Side-chain requirements of a minibinder for a Methanoregula ABC transporter protein

A phenylalanine set in a loop, among glycines and polar residues, is the most distinctive residue of the site considered here. It belongs to the target, a metal ABC transporter ATP-binding protein from an unclassified Methanoregula, whose sequence below may represent a single domain.

Target sequence: MPVDGLANNRPVCLRADNISFSYGGDRVLENISLSIRQEEFVGIAGLNGSGKTTLLKILVGLLRPDTGTVEFTCHKGECEGRIPCRPCIGYVPQQAALRQQQFPVTVREVVAMGAYGQSGLFSRQTKDDIRIIDKTIAEAGLGRVAGELFSDLSGGQQQRVLIARALVGNPHILALDEPTNGVDARSKEEFYSLLSHLHSTHKLTVLLILHDLTELSRTMERIIFLHHRIIYDGPAAALGPDGLWNLMVRAGKE

Starting minibinder, 63 residues: MRRYRVIAEFVPYGGQRYVRLFAFLDDGDMYFRRFPVDPDDTDEERLAAEALREFLELIREAQ

Folding the sequences together gives this model.
Amino acid sequence: MPVDGLANNRPVCLRADNISFSYGGDRVLENISLSIRQEEFVGIAGLNGSGKTTLLKILVGLLRPDTGTVEFTCHKGECEGRIPCRPCIGYVPQQAALRQQQFPVTVREVVAMGAYGQSGLFSRQTKDDIRIIDKTIAEAGLGRVAGELFSDLSGGQQQRVLIARALVGNPHILALDEPTNGVDARSKEEFYSLLSHLHSTHKLTVLLILHDLTELSRTMERIIFLHHRIIYDGPAAALGPDGLWNLMVRAGKE
Amino acid sequence: MRRYRVIAEFVPYGGQRYVRLFAFLDDGDMYFRRFPVDPDDTDEERLAAEALREFLELIREAQ
Repeated sequence: MPVDGLANNRPVCLRADNISFSYGGDRVLENISLSIRQEEFVGIAGLNGSGKTTLLKILVGLLRPDTGTVEFTCHKGECEGRIPCRPCIGYVPQQAALRQQQFPVTVREVVAMGAYGQSGLFSRQTKDDIRIIDKTIAEAGLGRVAGELFSDLSGGQQQRVLIARALVGNPHILALDEPTNGVDARSKEEFYSLLSHLHSTHKLTVLLILHDLTELSRTMERIIFLHHRIIYDGPAAALGPDGLWNLMVRAGKE
Repeated sequence: MRRYRVIAEFVPYGGQRYVRLFAFLDDGDMYFRRFPVDPDDTDEERLAAEALREFLELIREAQ
């Protein structure tokens, strides 16, 4: 259902039509249709096992849906025709997946991994790339640790490094999967403050899977509540004090 | 023996799926390249190994 309380005449940059997906017969997503417009800040919420991570992976192109389509449209005018455009989507996975890698890499090196050239041809890092990487590191508050090993950082610092990596390529969309998992309340507040800053300053479209459902009212204007299907898609303010509880009860009955 | 620091990562770009590779050199230089992959091919280990072989040849030629 369209979000009428959030007047937004910006163009659609991501469209999913009739997405369904199953893991070996277990239904995960059923008939998901949604549109994301430029500069939206969208929270994706739902109980564990509701399909949130699967949906995000499909939206960013890491999983192919069983049925339906996902289209990304760049509105910077660089992709007239059918050729994919740049930049696309900055993706921040769950931290657990990244911590399984045992690479002795510095913070700067991790952020540099997000900076890739236009062509996909074999490339060497340029001085302009280094400048952009250092600027992105500074904006994420990482200047003092840029030379340190990523593995030596706190979880909150590692989270900022992954955001910086996702941003350095100047994406249109930043997609984050439960980025506040395992983070204390103060660090969560600092995280959402950073996202709010990036959203406004970079004119960034944000898709955020919430770890903690109690955070819905503090940080986003639009909420998609997922339980294999879209249960609610609209302004967070329209839910009222009991609205989140009612959505959780409805999800539990299904 | 010197540690060879190469990372392979599967990413979306412009509606297409890629494997991209980074080589981190001891002198601070970095090389990278990405290769398109069939979105239906899920054998990431084989895909990464194939891409790595080509990538290492490119690095050798650049030195």

All structures are computed, and each effect on binding is a judgment drawn from the predicted interface, not a measurement. Every variant is made from the best design so far and compared with it. The starting design cannot be placed on the target with confidence.

(1) After M30S, the binder is predicted to gain affinity over the starting design. A defined complex emerges, in which S30, on the binder's third strand, hydrogen-bonds to target Y116 and Q125 and pairs with the Q125 backbone. A small polar side chain probably allows a closer approach than methionine does. M30S is carried forward.

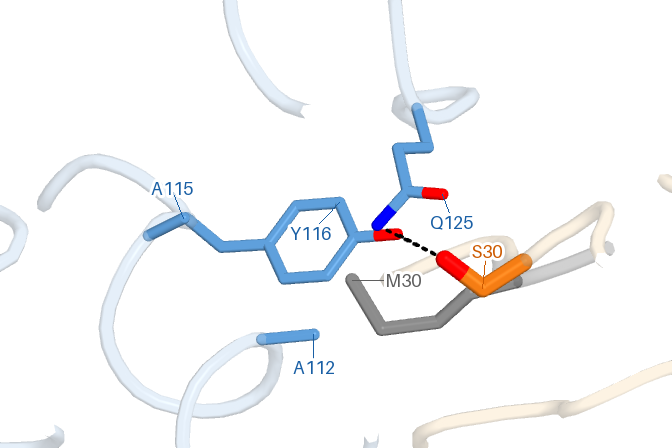
M30S beside target Y116 and Q125, with the old side chain gray, the new one orange and target residues blue. In every panel, a dashed line is a polar contact in that particular model; the text goes by what most predictions agree on, which may be fewer bonds.

(2) F24H appears to impair predicted binding severely. On the binder's second strand, F24 rests against E109 and M113 in a helical part of the target; with histidine, no reliable complex forms. The smaller, more polar ring is presumably a poor partner for methionine. F24 is retained.

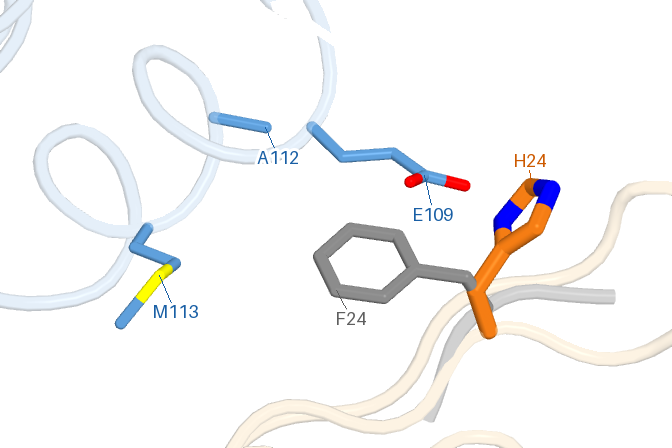
F24H with target E109, A112 and M113.

(3) The computed effect of F24Y+A62G on binding is strongly negative. The binder again has no dependable placement. Tyrosine adds a hydroxyl near target E109 and M113, while glycine removes the methyl group through which A62, in the binder's helix, meets target F122, the loop phenylalanine. Either could be responsible, and both are discarded.

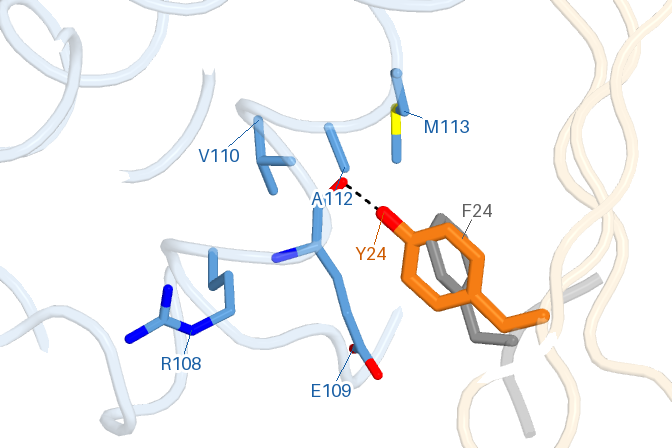
F24Y with target residues including E109, A112 and M113.

(4) After Y13W+R34E, a gain in affinity is expected. On the binder's first strand, Y13 touches only target L62, whereas tryptophan also covers I83, P84, C85, R86 and I89 and hydrogen-bonds to the P84 backbone. On the third strand, R34E gives up hydrogen bonds to the backbone of target Q118 and G120 for a salt bridge with target R86. Broader packing and complementary charge may both contribute, and the pair is kept.

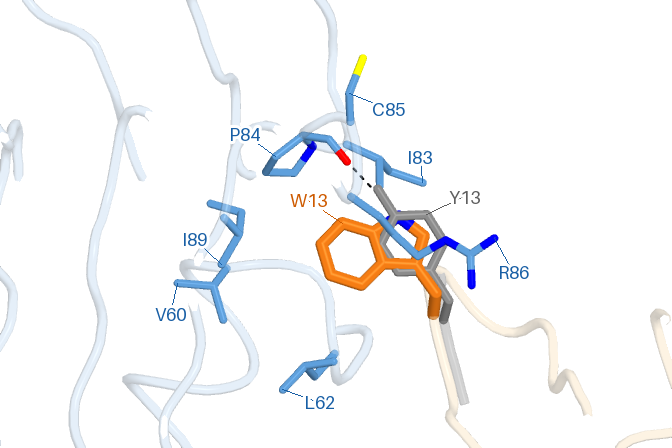
Y13W among target L62, I83, P84, C85, R86 and I89.

(5) I7A+I59M appears to weaken modelled binding. On the binder's first strand, I7 lies against target V105 and M113, but alanine only grazes F103 and V105. In the helix, methionine preserves the contact with target F122. Lost hydrophobic packing at binder position 7 is a plausible cause, though it is not isolated. Neither substitution is kept.

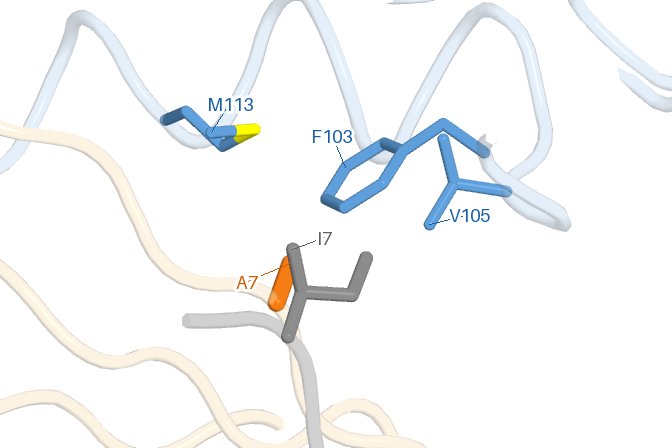
I7A with target F103, V105 and M113.

(6) The predicted effect of L58F on binding is negative. Leucine and phenylalanine at this helix position both contact target F122, and binder E34 merely shifts from target G120 to S119. These contacts do not explain the loss, and the variant is set aside.

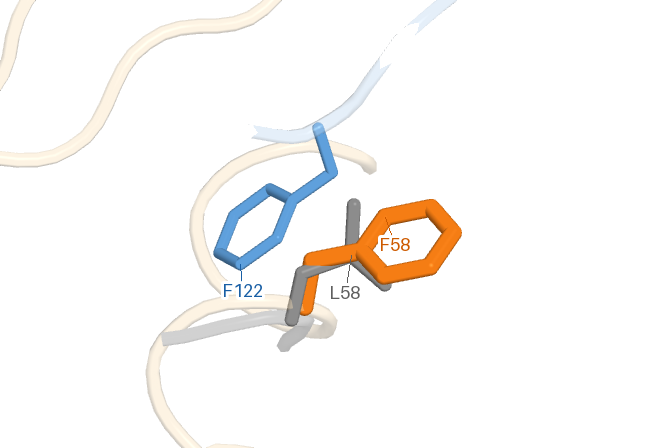
L58F beside target F122.

(7) After I59K, the binder is expected to lose much of its affinity. Lysine still reaches target F122, but its helix neighbours L58 and A62 no longer do. A charge here may unsettle the hydrophobic cluster around the ring. The substitution is dropped.

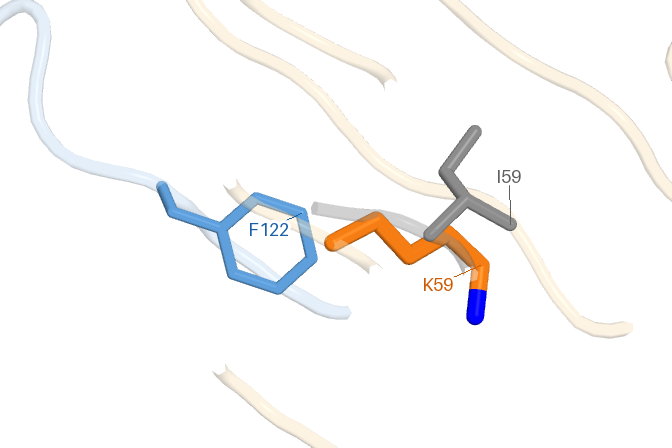
I59K beside target F122.

(8) R5Y+Y18L is predicted to impair binding greatly. On the binder's first strand, R5 forms a salt bridge with target E109 and a hydrogen bond to the backbone of target P104; tyrosine makes neither. On the second strand, leucine retains little of the contact between Y18 and target R86. Both losses may matter, and the earlier residues stay.

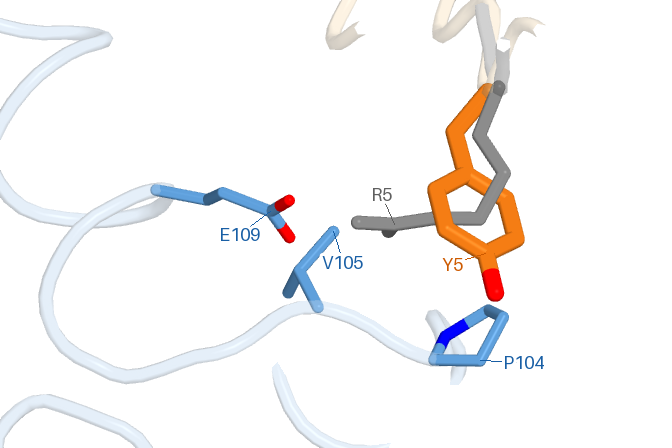
R5Y with target P104, V105 and E109.

(9) The modelled effect of I7V+P12D+Y31F on binding is positive. Binder V7 keeps target M113 and exchanges V105 for F103, while binder F24 picks up V105. Position 12 only brushes target L62 before and after. On the third strand, F31 contacts target F122 and R124 as tyrosine does, and binder D29 now leans on R124. Small packing adjustments may underlie the gain, which cannot be assigned to one substitution. All three are carried forward.

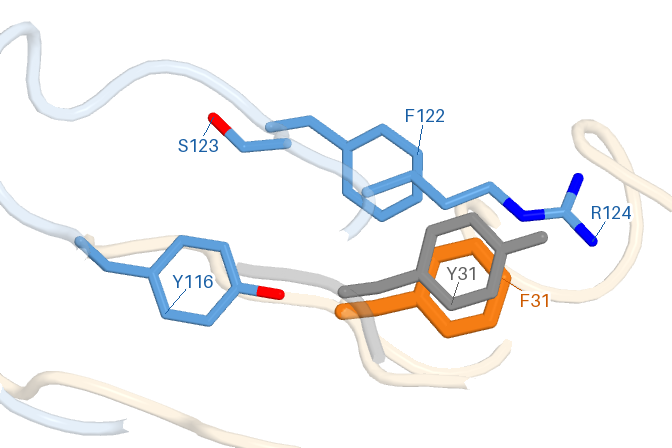
Y31F with target Y116, F122, S123 and R124.

(10) After L58K+I59L, predicted affinity rises above that of the best design so far. Both helix positions remain against target F122. Binder R20 gains a hydrogen bond to the backbone of target M113, and the backbone of binder G28 gains one to target Q125, although some other contacts lapse, including that of F24 with target V105. Lysine seems tolerable at 58, unlike at 59, perhaps because its charge can reach solvent there. The pair is adopted.

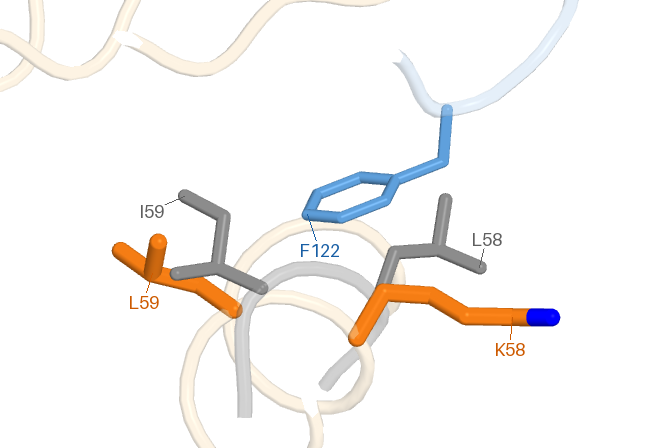
L58K+I59L beside target F122.

(11) F22Y+F55W appears to reduce computed binding sharply. On the binder's second strand, Y22 keeps the packing against target M113 and Y116 and adds hydrogen bonds to target R165 and the M113 backbone. However, binder R20 loses its bonds to the M113 and Y116 backbones, and binder G28 its bond to target Q125. In the helix, W55 still meets target F122. The hydroxyl may displace R20, or the larger ring may shift the binder, so new hydrogen bonds need not bring a net gain. Both substitutions are rejected.

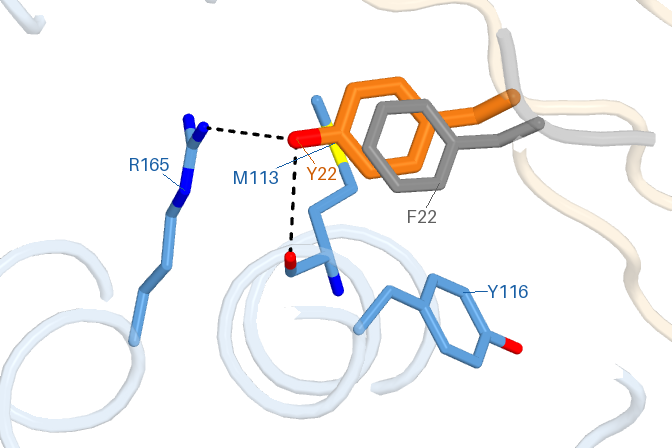
F22Y with target M113, Y116 and R165.

(12) The expected effect of F32E+R33T on binding is strongly negative. On the binder's third strand, F32 spans target Y116, G117, S123 and R124; glutamate hydrogen-bonds to S123 but packs against Y116 alone. Threonine loses the hydrogen bond from R33 to the backbone of target G120 and hardly reaches G120, L121 or F122. Poorer coverage of this target loop probably accounts for the result, and neither substitution is kept.

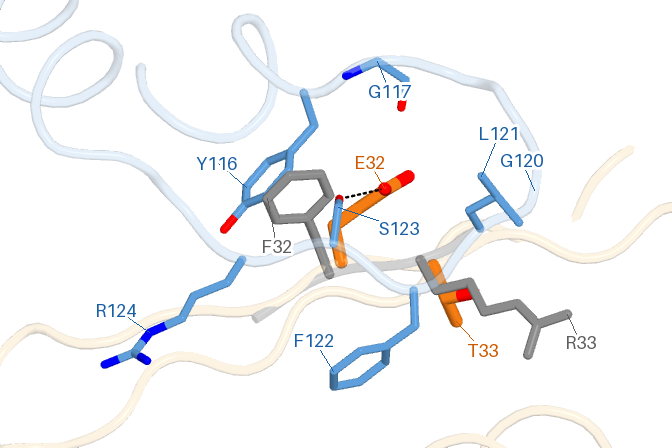
F32E+R33T with target Y116, G117 and G120 through R124.

(13) After F22V+F24Y, a large loss in affinity is predicted. The binder's two phenylalanines together cover target E109, M113 and Y116, and the variant has no trustworthy placement. Tyrosine at 24 has accompanied this outcome before, which casts suspicion on its hydroxyl, but removing the ring at 22 could be equally damaging. Both phenylalanines stay.

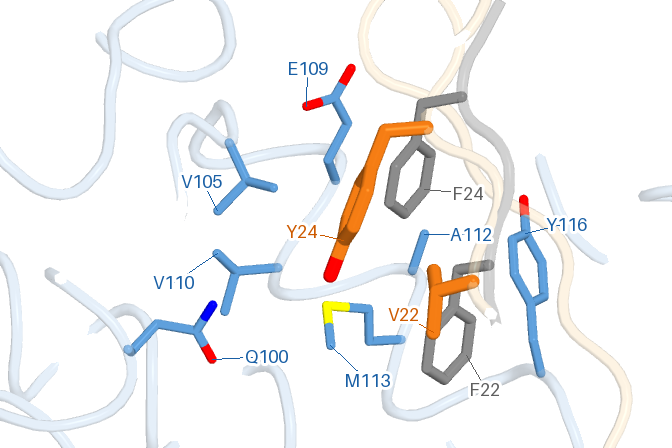
F22V+F24Y laid onto the earlier design's pose, with target residues including E109, M113 and Y116.

(14) E9R+F31L appears to impair modelled binding severely. The arrangement of the complex becomes uncertain. On the binder's first strand, E9 forms a salt bridge with target R165, so arginine would be expected to turn attraction into repulsion. Leucine also removes the ring that lies against target F122 and R124. The effects cannot be separated, and the variant is discarded.

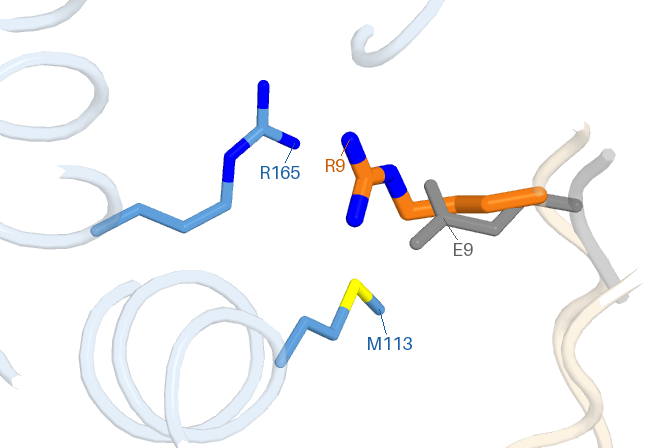
E9R with target M113 and R165.

(15) The computed effect of D12L+S30E on binding is strongly negative. Leucine gains contact with target L62 and L63, and glutamate hydrogen-bonds to target Y116 and Q125. Yet binder G28 loses its bond to Q125, and binder F32 its packing against target S123 and R124. A long side chain at 30 may disturb the third strand, consistent with the starting methionine, though D12L could contribute. Neither is retained.

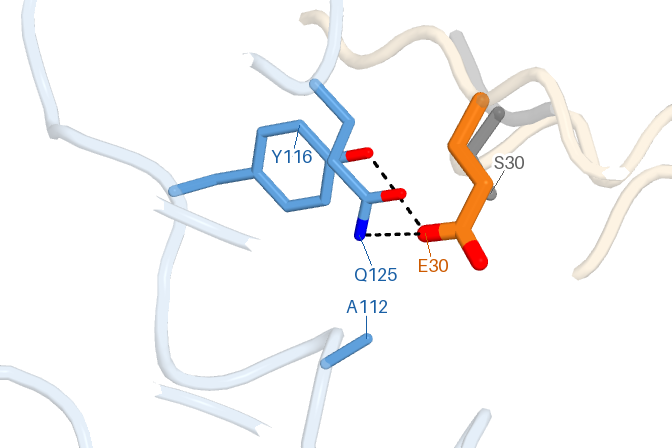
S30E with target A112, Y116 and Q125.

(16) After G15P+Y18A, the binder is expected to lose affinity. Loop position 15 only skims target R64 in either form, and alanine gives up the faint contact of Y18 with target R86. Nearby, binder W13 loses its hydrogen bond to target P84 and its contact with C85, and binder G14 loses its bond to R64. The cost may therefore be indirect, through altered loop geometry. The variant is not adopted.

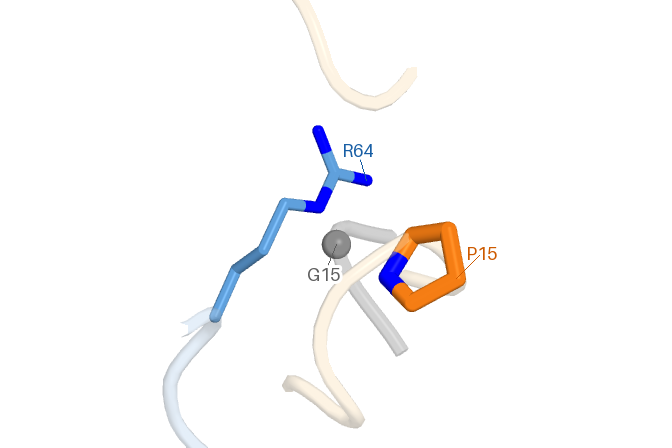
G15P beside target R64.

The best design overall is variant 10, which carries I7V+P12D+Y13W+M30S+Y31F+R34E+L58K+I59L. Its interface is modelled with confidence, and it is predicted to bind far better than the starting design.

Final sequence: MRRYRVVAEFVDWGGQRYVRLFAFLDDGDSFFREFPVDPDDTDEERLAAEALREFLEKLREAQ

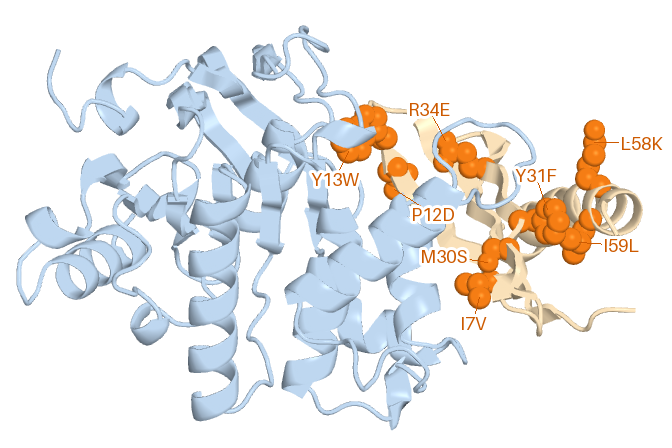
The final complex, with the target pale blue, the binder pale orange and side chains that differ from the start as orange spheres.

The predictions favor a binder whose third strand pairs with the target loop from G120 to Q125, using a small serine at binder position 30, aromatic rings at 31 and 32, and arginine at 33. Binder F31 and R33 join helix residues F55, K58, L59 and A62 around target F122, with a branched hydrophobic residue preferred at 59. Target M113 is best covered by phenylalanines at binder positions 22 and 24 and a branched aliphatic residue at 7, while tryptophan at 13 suits the patch around target L62 and P84. Binder R5, E9, D29 and E34 complement the charges of target E109, R165, R124 and R86, respectively.

On the evidence of single substitutions, the predictions disfavor histidine at binder position 24, phenylalanine at 58 and lysine at 59. Less directly, the combined variants argue against hydroxyls on the rings at 22 and 24, a long side chain at 30, smaller residues at 18 or 31 through 33, and the loss of the salt bridges made by positions 5 and 9.